Changing a nanobody against a Brevundimonas DUF5076 protein

The target is a DUF5076 domain-containing protein from Brevundimonas.

Target sequence: MTAAALPIPEEITADGESVTELARVWWNGDVPAMVIRPALRDPALMGGVLAELAWNFSRAYAGSHGLDQEQALQGIVQGWQDAHRRAEGLKGTPLMPSVSVAKISGE

Starting nanobody, numbered sequentially along the chain: QVQLQESGGGLVQPGGSLRLSCAASGSNIRNYNVGWYRQPPGKQREWVATIDTGGGTNYADSVKGRFAISRDNAKNTVYLQMNDLKPEDTAVYYCNALTLVFESWGQGTQVTVSS

All structures and binding effects here come from computation rather than experiment.

Step 1. The starting nanobody, the first template, receives N31L in CDR1 and L98H and F102L in CDR3. N31 rests on target V31, L98 on target R86 and L90, and F102 on target W27 and D30. The variant comes out behind in the prediction. It has no reliable binding pose, so contacts cannot explain the loss.

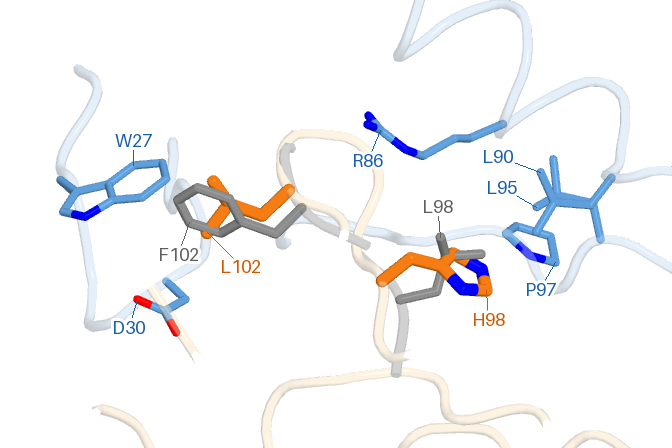
F102L and L98H near target W27, D30, R86 and L90, with old side chains gray, new ones orange and target residues blue. The close-ups each come from a single predicted structure, whose polar contacts are dashed; the text counts only contacts that most of the models share.

Step 2. N58K changes a CDR2 residue with no consistent target contact, while T99S trims a CDR3 residue lying against target V31. The prediction puts this pair behind. Again the pose is uncertain, leaving the cause open.

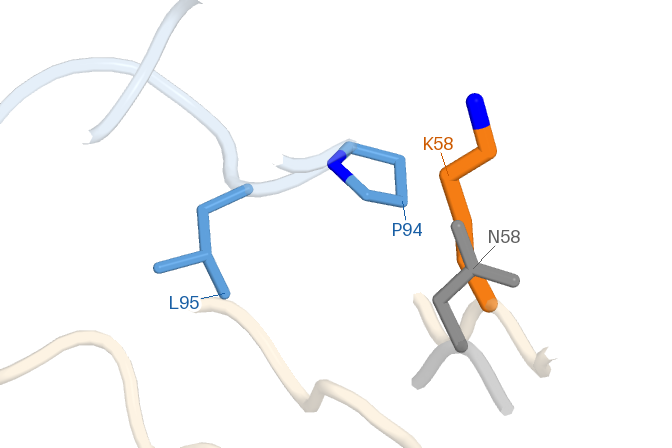
N58K, shown with target P94 and L95.

Step 3. N33E alters a CDR1 residue with no regular contact. It comes with T99N, against target V31, and V101Y, where the valine touches target W27 and its backbone hydrogen-bonds to target R86. This design comes out ahead in the prediction and becomes the template. In a shifted pose, E33 lies against target L90 and K91 and hydrogen-bonds to the backbone of K91 and G92. Y101 meets target W27 and P32, while N99 makes only glancing contact. Binder T50 and D52 also reach target K91 and G92. Glutamate's reach and ability to accept backbone hydrogen bonds plausibly anchor this loop, though no change is tested alone.

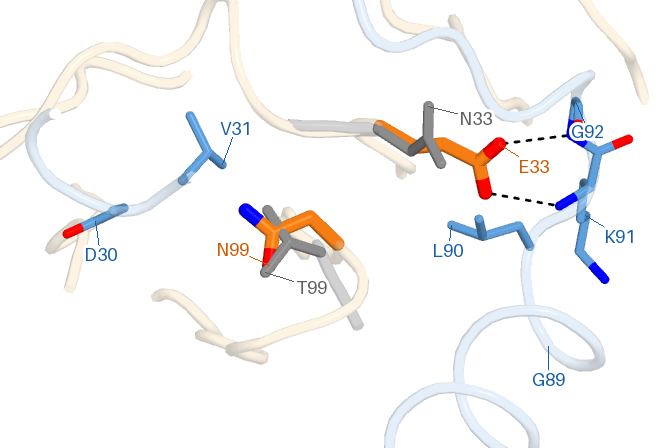
N33E and T99N with target D30, V31 and L90 to G92, the old binder overlaid on the new pose.

Step 4. Y32Q replaces a CDR1 ring that touches and hydrogen-bonds to target D30. L98S and F102V shrink the side chains on target R86 and L90, and on W27 and D30, respectively. In the prediction, the variant falls behind. Q32 has no lasting contact, S98 only grazes target L90, and V102 just brushes target R86. Reduced packing is the likely cost.

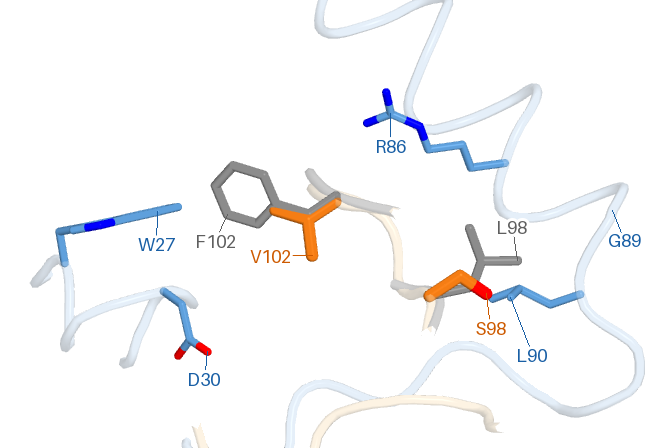
L98S and F102V with target W27, D30, R86 and L90.

Step 5. E33N shortens the residue holding the target's L90 to G92 loop. N99S changes a lightly engaged residue, and F102S removes the ring on target W27 and D30. The result is behind the template in the prediction. The pose moves, all three new residues make only faint contact, and binder T50 and D52 leave the loop. Asparagine may be too short to replace glutamate.

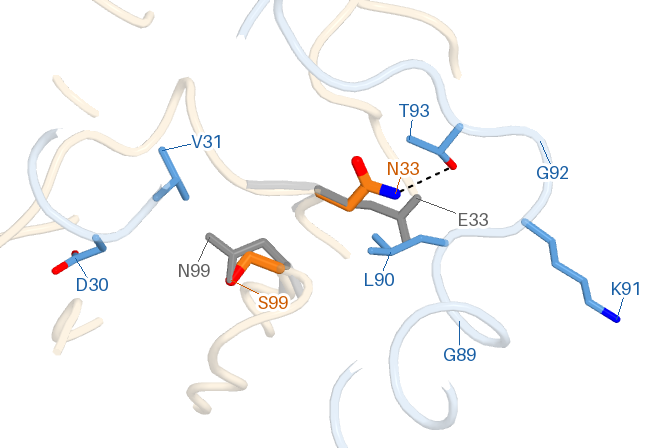
E33N and N99S with target V31 and G89 to T93.

Step 6. Y101F removes the hydroxyl from the ring on target W27 and P32, and F102K puts lysine where a ring touches target W27 and D30. The two designs come out about level in the prediction, and the template stays. F101 keeps the same partners, while K102 only skims target R86. Binder L98 gains target G89, and binder Y32 stops packing against target D30. Neither the hydroxyl at 101 nor the ring at 102 appears essential.

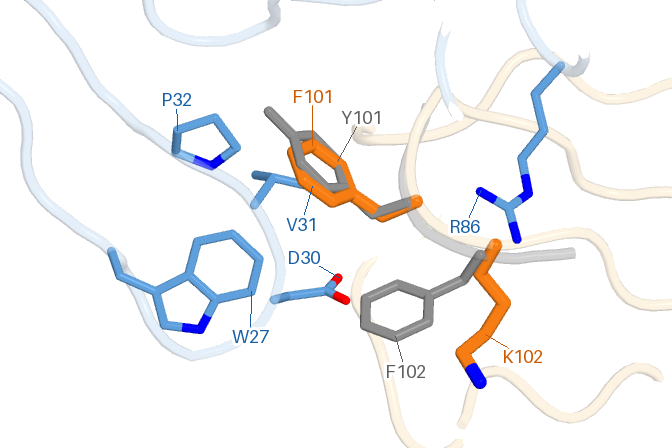
Y101F and F102K with target W27, D30, P32 and R86.

Step 7. E33L removes the carboxylate bonded to the backbone of target K91 and G92, and D52H changes a CDR2 residue resting on G92. This pair comes out behind in the prediction. L33 touches target L90 and T93, and H52 hydrogen-bonds to T93, but binder W47 and T50 lose target K91. Leucine's side chain cannot form hydrogen bonds, and the new contacts apparently do not compensate.

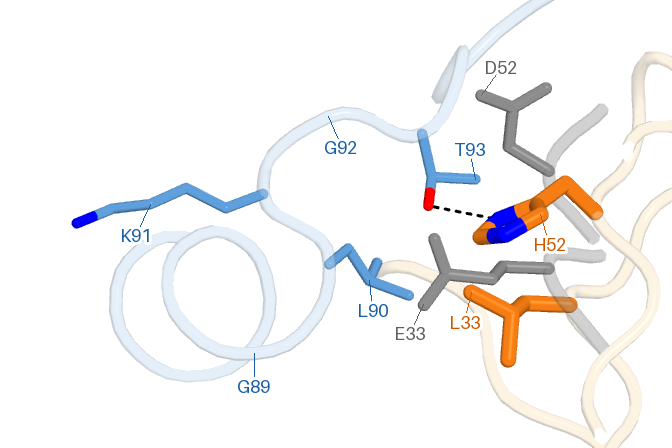
E33L and D52H with target G89 to T93.

Step 8. T53Y enlarges a CDR2 residue that just brushes target L95. L100W enlarges a CDR3 residue that sits on A83 and A87 in the target's helix, its backbone hydrogen-bonded to R86. The prediction places the variant ahead, making it the template. Y53 spreads across target P94 to P97, and W100 keeps the leucine's contacts while adding target H84. Both rings probably bury more nonpolar surface, outweighing the packing lost between binder Y32 and target D30 and between binder Y101 and target W27.

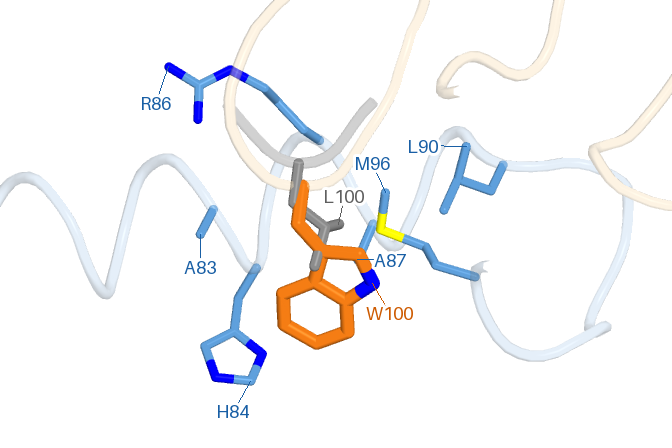
L100W with target A83, H84, R86 and A87.

Step 9. E33N, N99S and F102S are applied to this template, where E33 holds target L90 to G92, N99 is loosely engaged, and F102 touches target W27 and D30. They come out far behind in the prediction. N33 hydrogen-bonds to target T93 instead of the K91 and G92 backbone, and both serines make little contact. Binder W47 and T50 lose target K91, and binder Y53 loses target P94. Since step 6 tolerates losing the ring at 102, suspicion falls mainly on E33N.

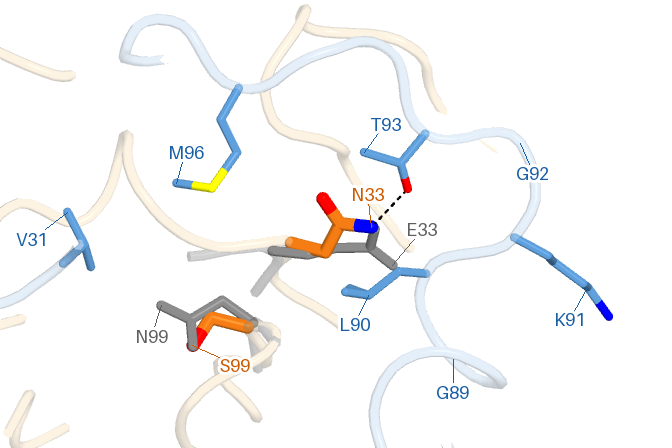
E33N and N99S with target G89 to T93 and M96.

Step 10. G54L adds a side chain in CDR2 near target P94. In CDR3, N99Q changes a residue grazing target V31, R86, L90 and M96, and E103H one grazing R86. The prediction leaves this variant far behind. No dependable pose emerges, so the reason is unclear.

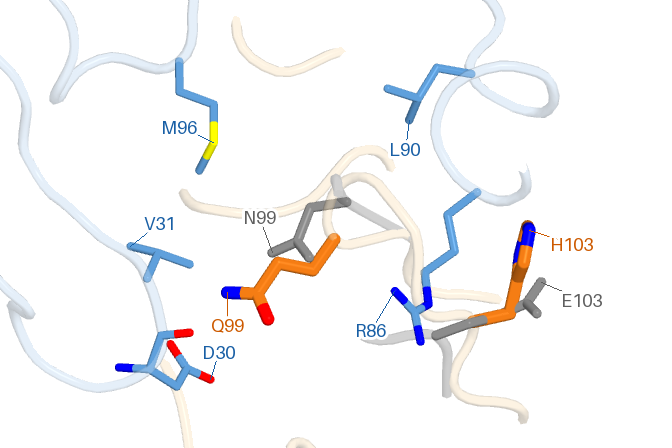
N99Q and E103H with target V31, R86, L90 and M96, the variant overlaid on the earlier design's pose.

Step 11. S27A removes a CDR1 hydrogen bond to target D30. Y53W enlarges the ring on target P94 to P97, and G54Y adds a ring where glycine scarcely touches P94. This combination comes out ahead in the prediction and is carried forward. W53 adds target L90, Y54 lies on target T93, L95 and P97, and both hydrogen-bond to the L95 backbone. Binder W100 now reaches target M96 and P94, hydrogen-bonding to the latter's backbone, while A27 only skims target D30. The aromatics likely suit this proline-rich loop by covering its nonpolar side chains while bonding to its backbone.

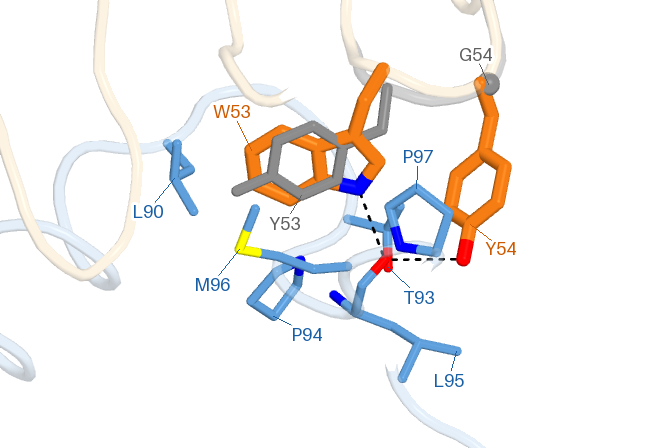
Y53W and G54Y with target L90 and T93 to P97.

Step 12. Y54N removes the ring on target T93, L95 and P97. L98T shortens the residue on target R86, G89 and L90, and F102I replaces the ring on target W27. The variant lands far behind in the prediction. N54 only brushes target T93, T98 loses target G89, and I102 leaves target W27. Losing the tyrosine's packing and hydrogen bond is probably a substantial part of the cost.

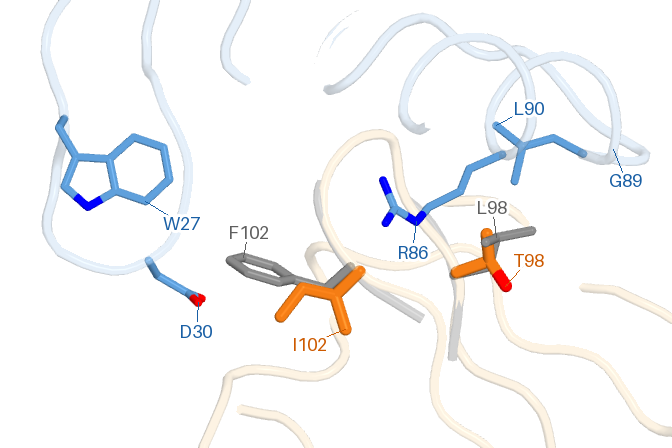
L98T and F102I with target W27, R86, G89 and L90.

Step 13. E33Y replaces the glutamate on target L90 to G92, Y54P the tyrosine on target T93, L95 and P97, and Y101W the tyrosine on target P32. Together they come out far behind in the prediction. With no trustworthy pose, any reason is tentative, but tyrosine lacks glutamate's charge and proline may distort CDR2.

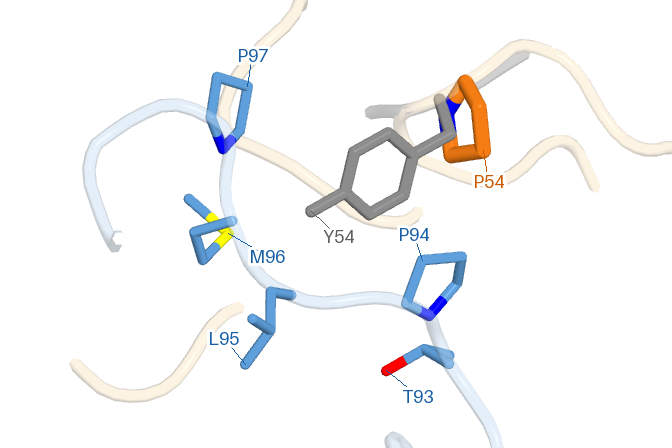
Y54P with target T93 to P97.

Step 14. N28K changes a CDR1 residue grazing target D30, and E33N shortens the glutamate on target L90 to G92. W100R replaces the ring spanning the target's helix and its P94 and M96. The prediction ranks the result far behind. K28 remains peripheral, N33 keeps only target L90, and R100 retains just the backbone hydrogen bond to target R86. Binder W47 and T50 also lose target K91. Two anchors seem weakened at once, with charged arginine a poor match for the largely nonpolar patch.

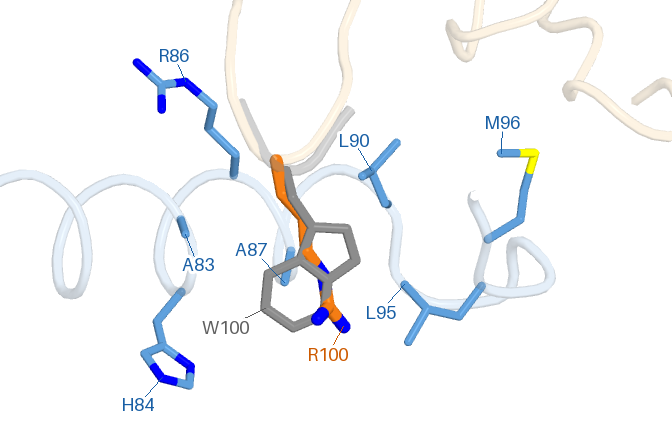
W100R with target A83, H84, R86, A87 and M96.

Step 15. In CDR1, N28S changes the residue grazing target D30, and N31H replaces one that hydrogen-bonds to D30 and rests on target V31. This pair finishes far behind in the prediction. S28 stays peripheral, while H31 touches target V31 and M96 but loses the hydrogen bond. That bond may matter, although the contacts hardly explain so large a drop.

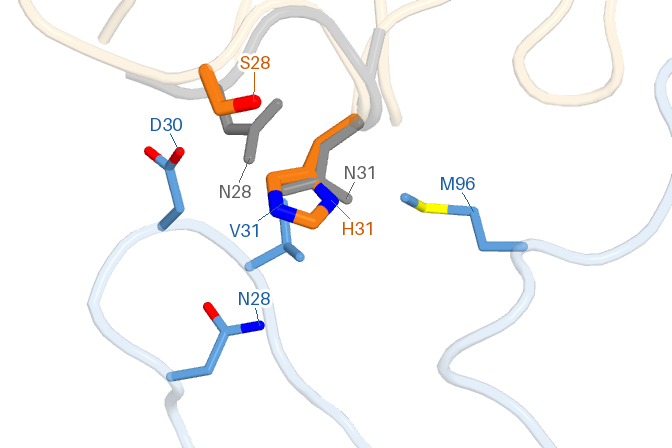
N31H and N28S with target N28, D30, V31 and M96.

Step 16. W53T and Y54N remove both CDR2 rings covering target L90 and T93 to P97, while Y101V shrinks the residue on target P32. In the prediction, the design comes out far behind. T53 keeps only target M96, N54 has no stable contact, and binder W100 loses target P94 and M96. V101 touches target W27 and P32 and regains its backbone bond to target R86, apparently too little to offset uncovering the loop.

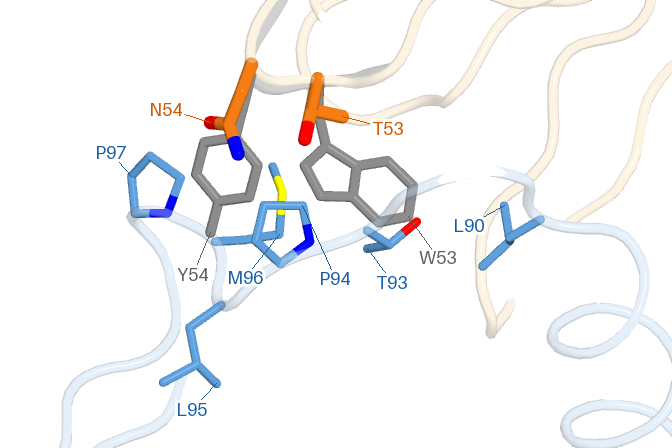
W53T and Y54N with target L90 and T93 to P97.

Step 17. A27W enlarges a residue skimming target D30, T50M lengthens the CDR2 residue on target K91, and L98E places a charge where leucine meets target R86, G89 and L90. The variant trails far behind in the prediction. Binder W27 gains nothing, M50 still touches target K91, and E98 loses target G89. These small differences explain little, but burying a carboxylate against target L90 could be costly even with R86 nearby.

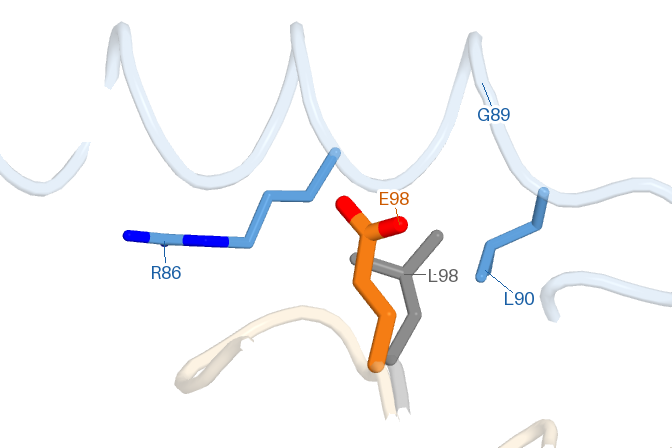
L98E with target R86, G89 and L90.

Step 18. A27N changes the residue skimming target D30, and N58W enlarges one brushing target K91 and G92. W100Y puts a smaller ring where tryptophan spans target A83, H84, A87, P94 and M96. The prediction has this design behind. N27 settles on target G29 and D30, and W58 on target K91 and G92. Y100 keeps the hydrogen bonds and adds target L90 but loses A83 and H84, while binder W53 loses target P94. Added contacts elsewhere seem not to replace tryptophan's reach along the helix.

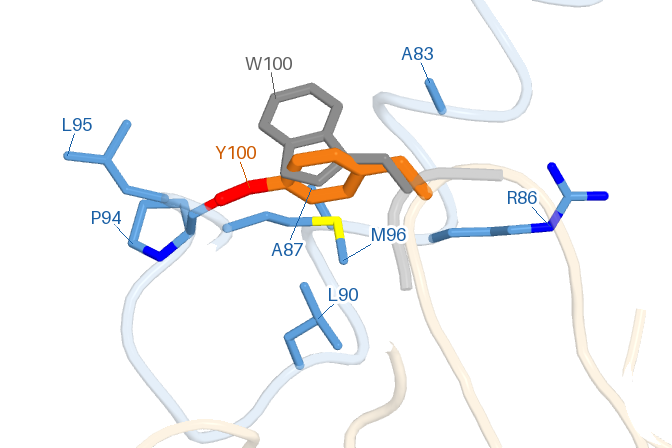
W100Y with target A83, R86, A87, L90, P94 and M96.

The best design is the template from step 11, carrying S27A, N33E, T53W, G54Y, T99N, L100W and V101Y. It comes out far ahead of the starting nanobody in the prediction, with a confidently modelled interface.

Final sequence: QVQLQESGGGLVQPGGSLRLSCAASGANIRNYEVGWYRQPPGKQREWVATIDWYGGTNYADSVKGRFAISRDNAKNTVYLQMNDLKPEDTAVYYCNALNWYFESWGQGTQVTVSS

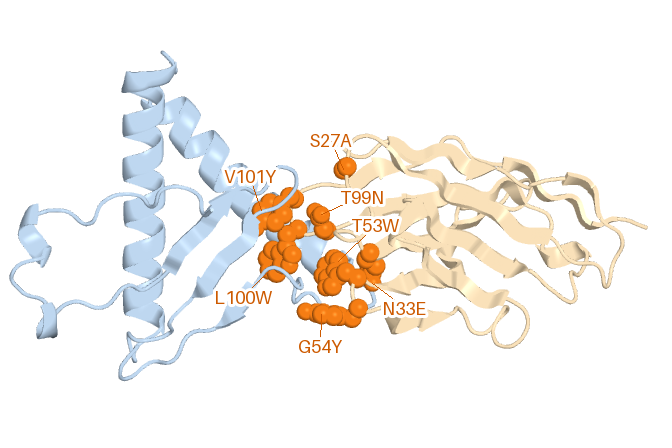
The whole final complex, with the target pale blue, the binder pale orange and side chains that differ from the start as orange spheres.

Against this target, the predictions favor large aromatics on the T93 to P97 loop, supplied by binder W53 and Y54, and a tryptophan at binder position 100 bridging that loop and the helix around A83 to A87. They favor glutamate at binder position 33 to hydrogen-bond to the backbone of target K91 and G92, with binder W47 and T50 resting against K91. They also favor keeping nonpolar binder L98 against target L90, and binder N31 and Y32 as hydrogen-bond partners for target D30. Binder position 101 accepts tyrosine or phenylalanine against target P32, and position 102 appears more forgiving.

The predictions disfavor small polar residues at binder positions 53 and 54, polar or charged replacements at 98, arginine at 100, and every tested replacement of E33. Because the changes always come in groups, these preferences are inferences about each position's share of the predicted binding.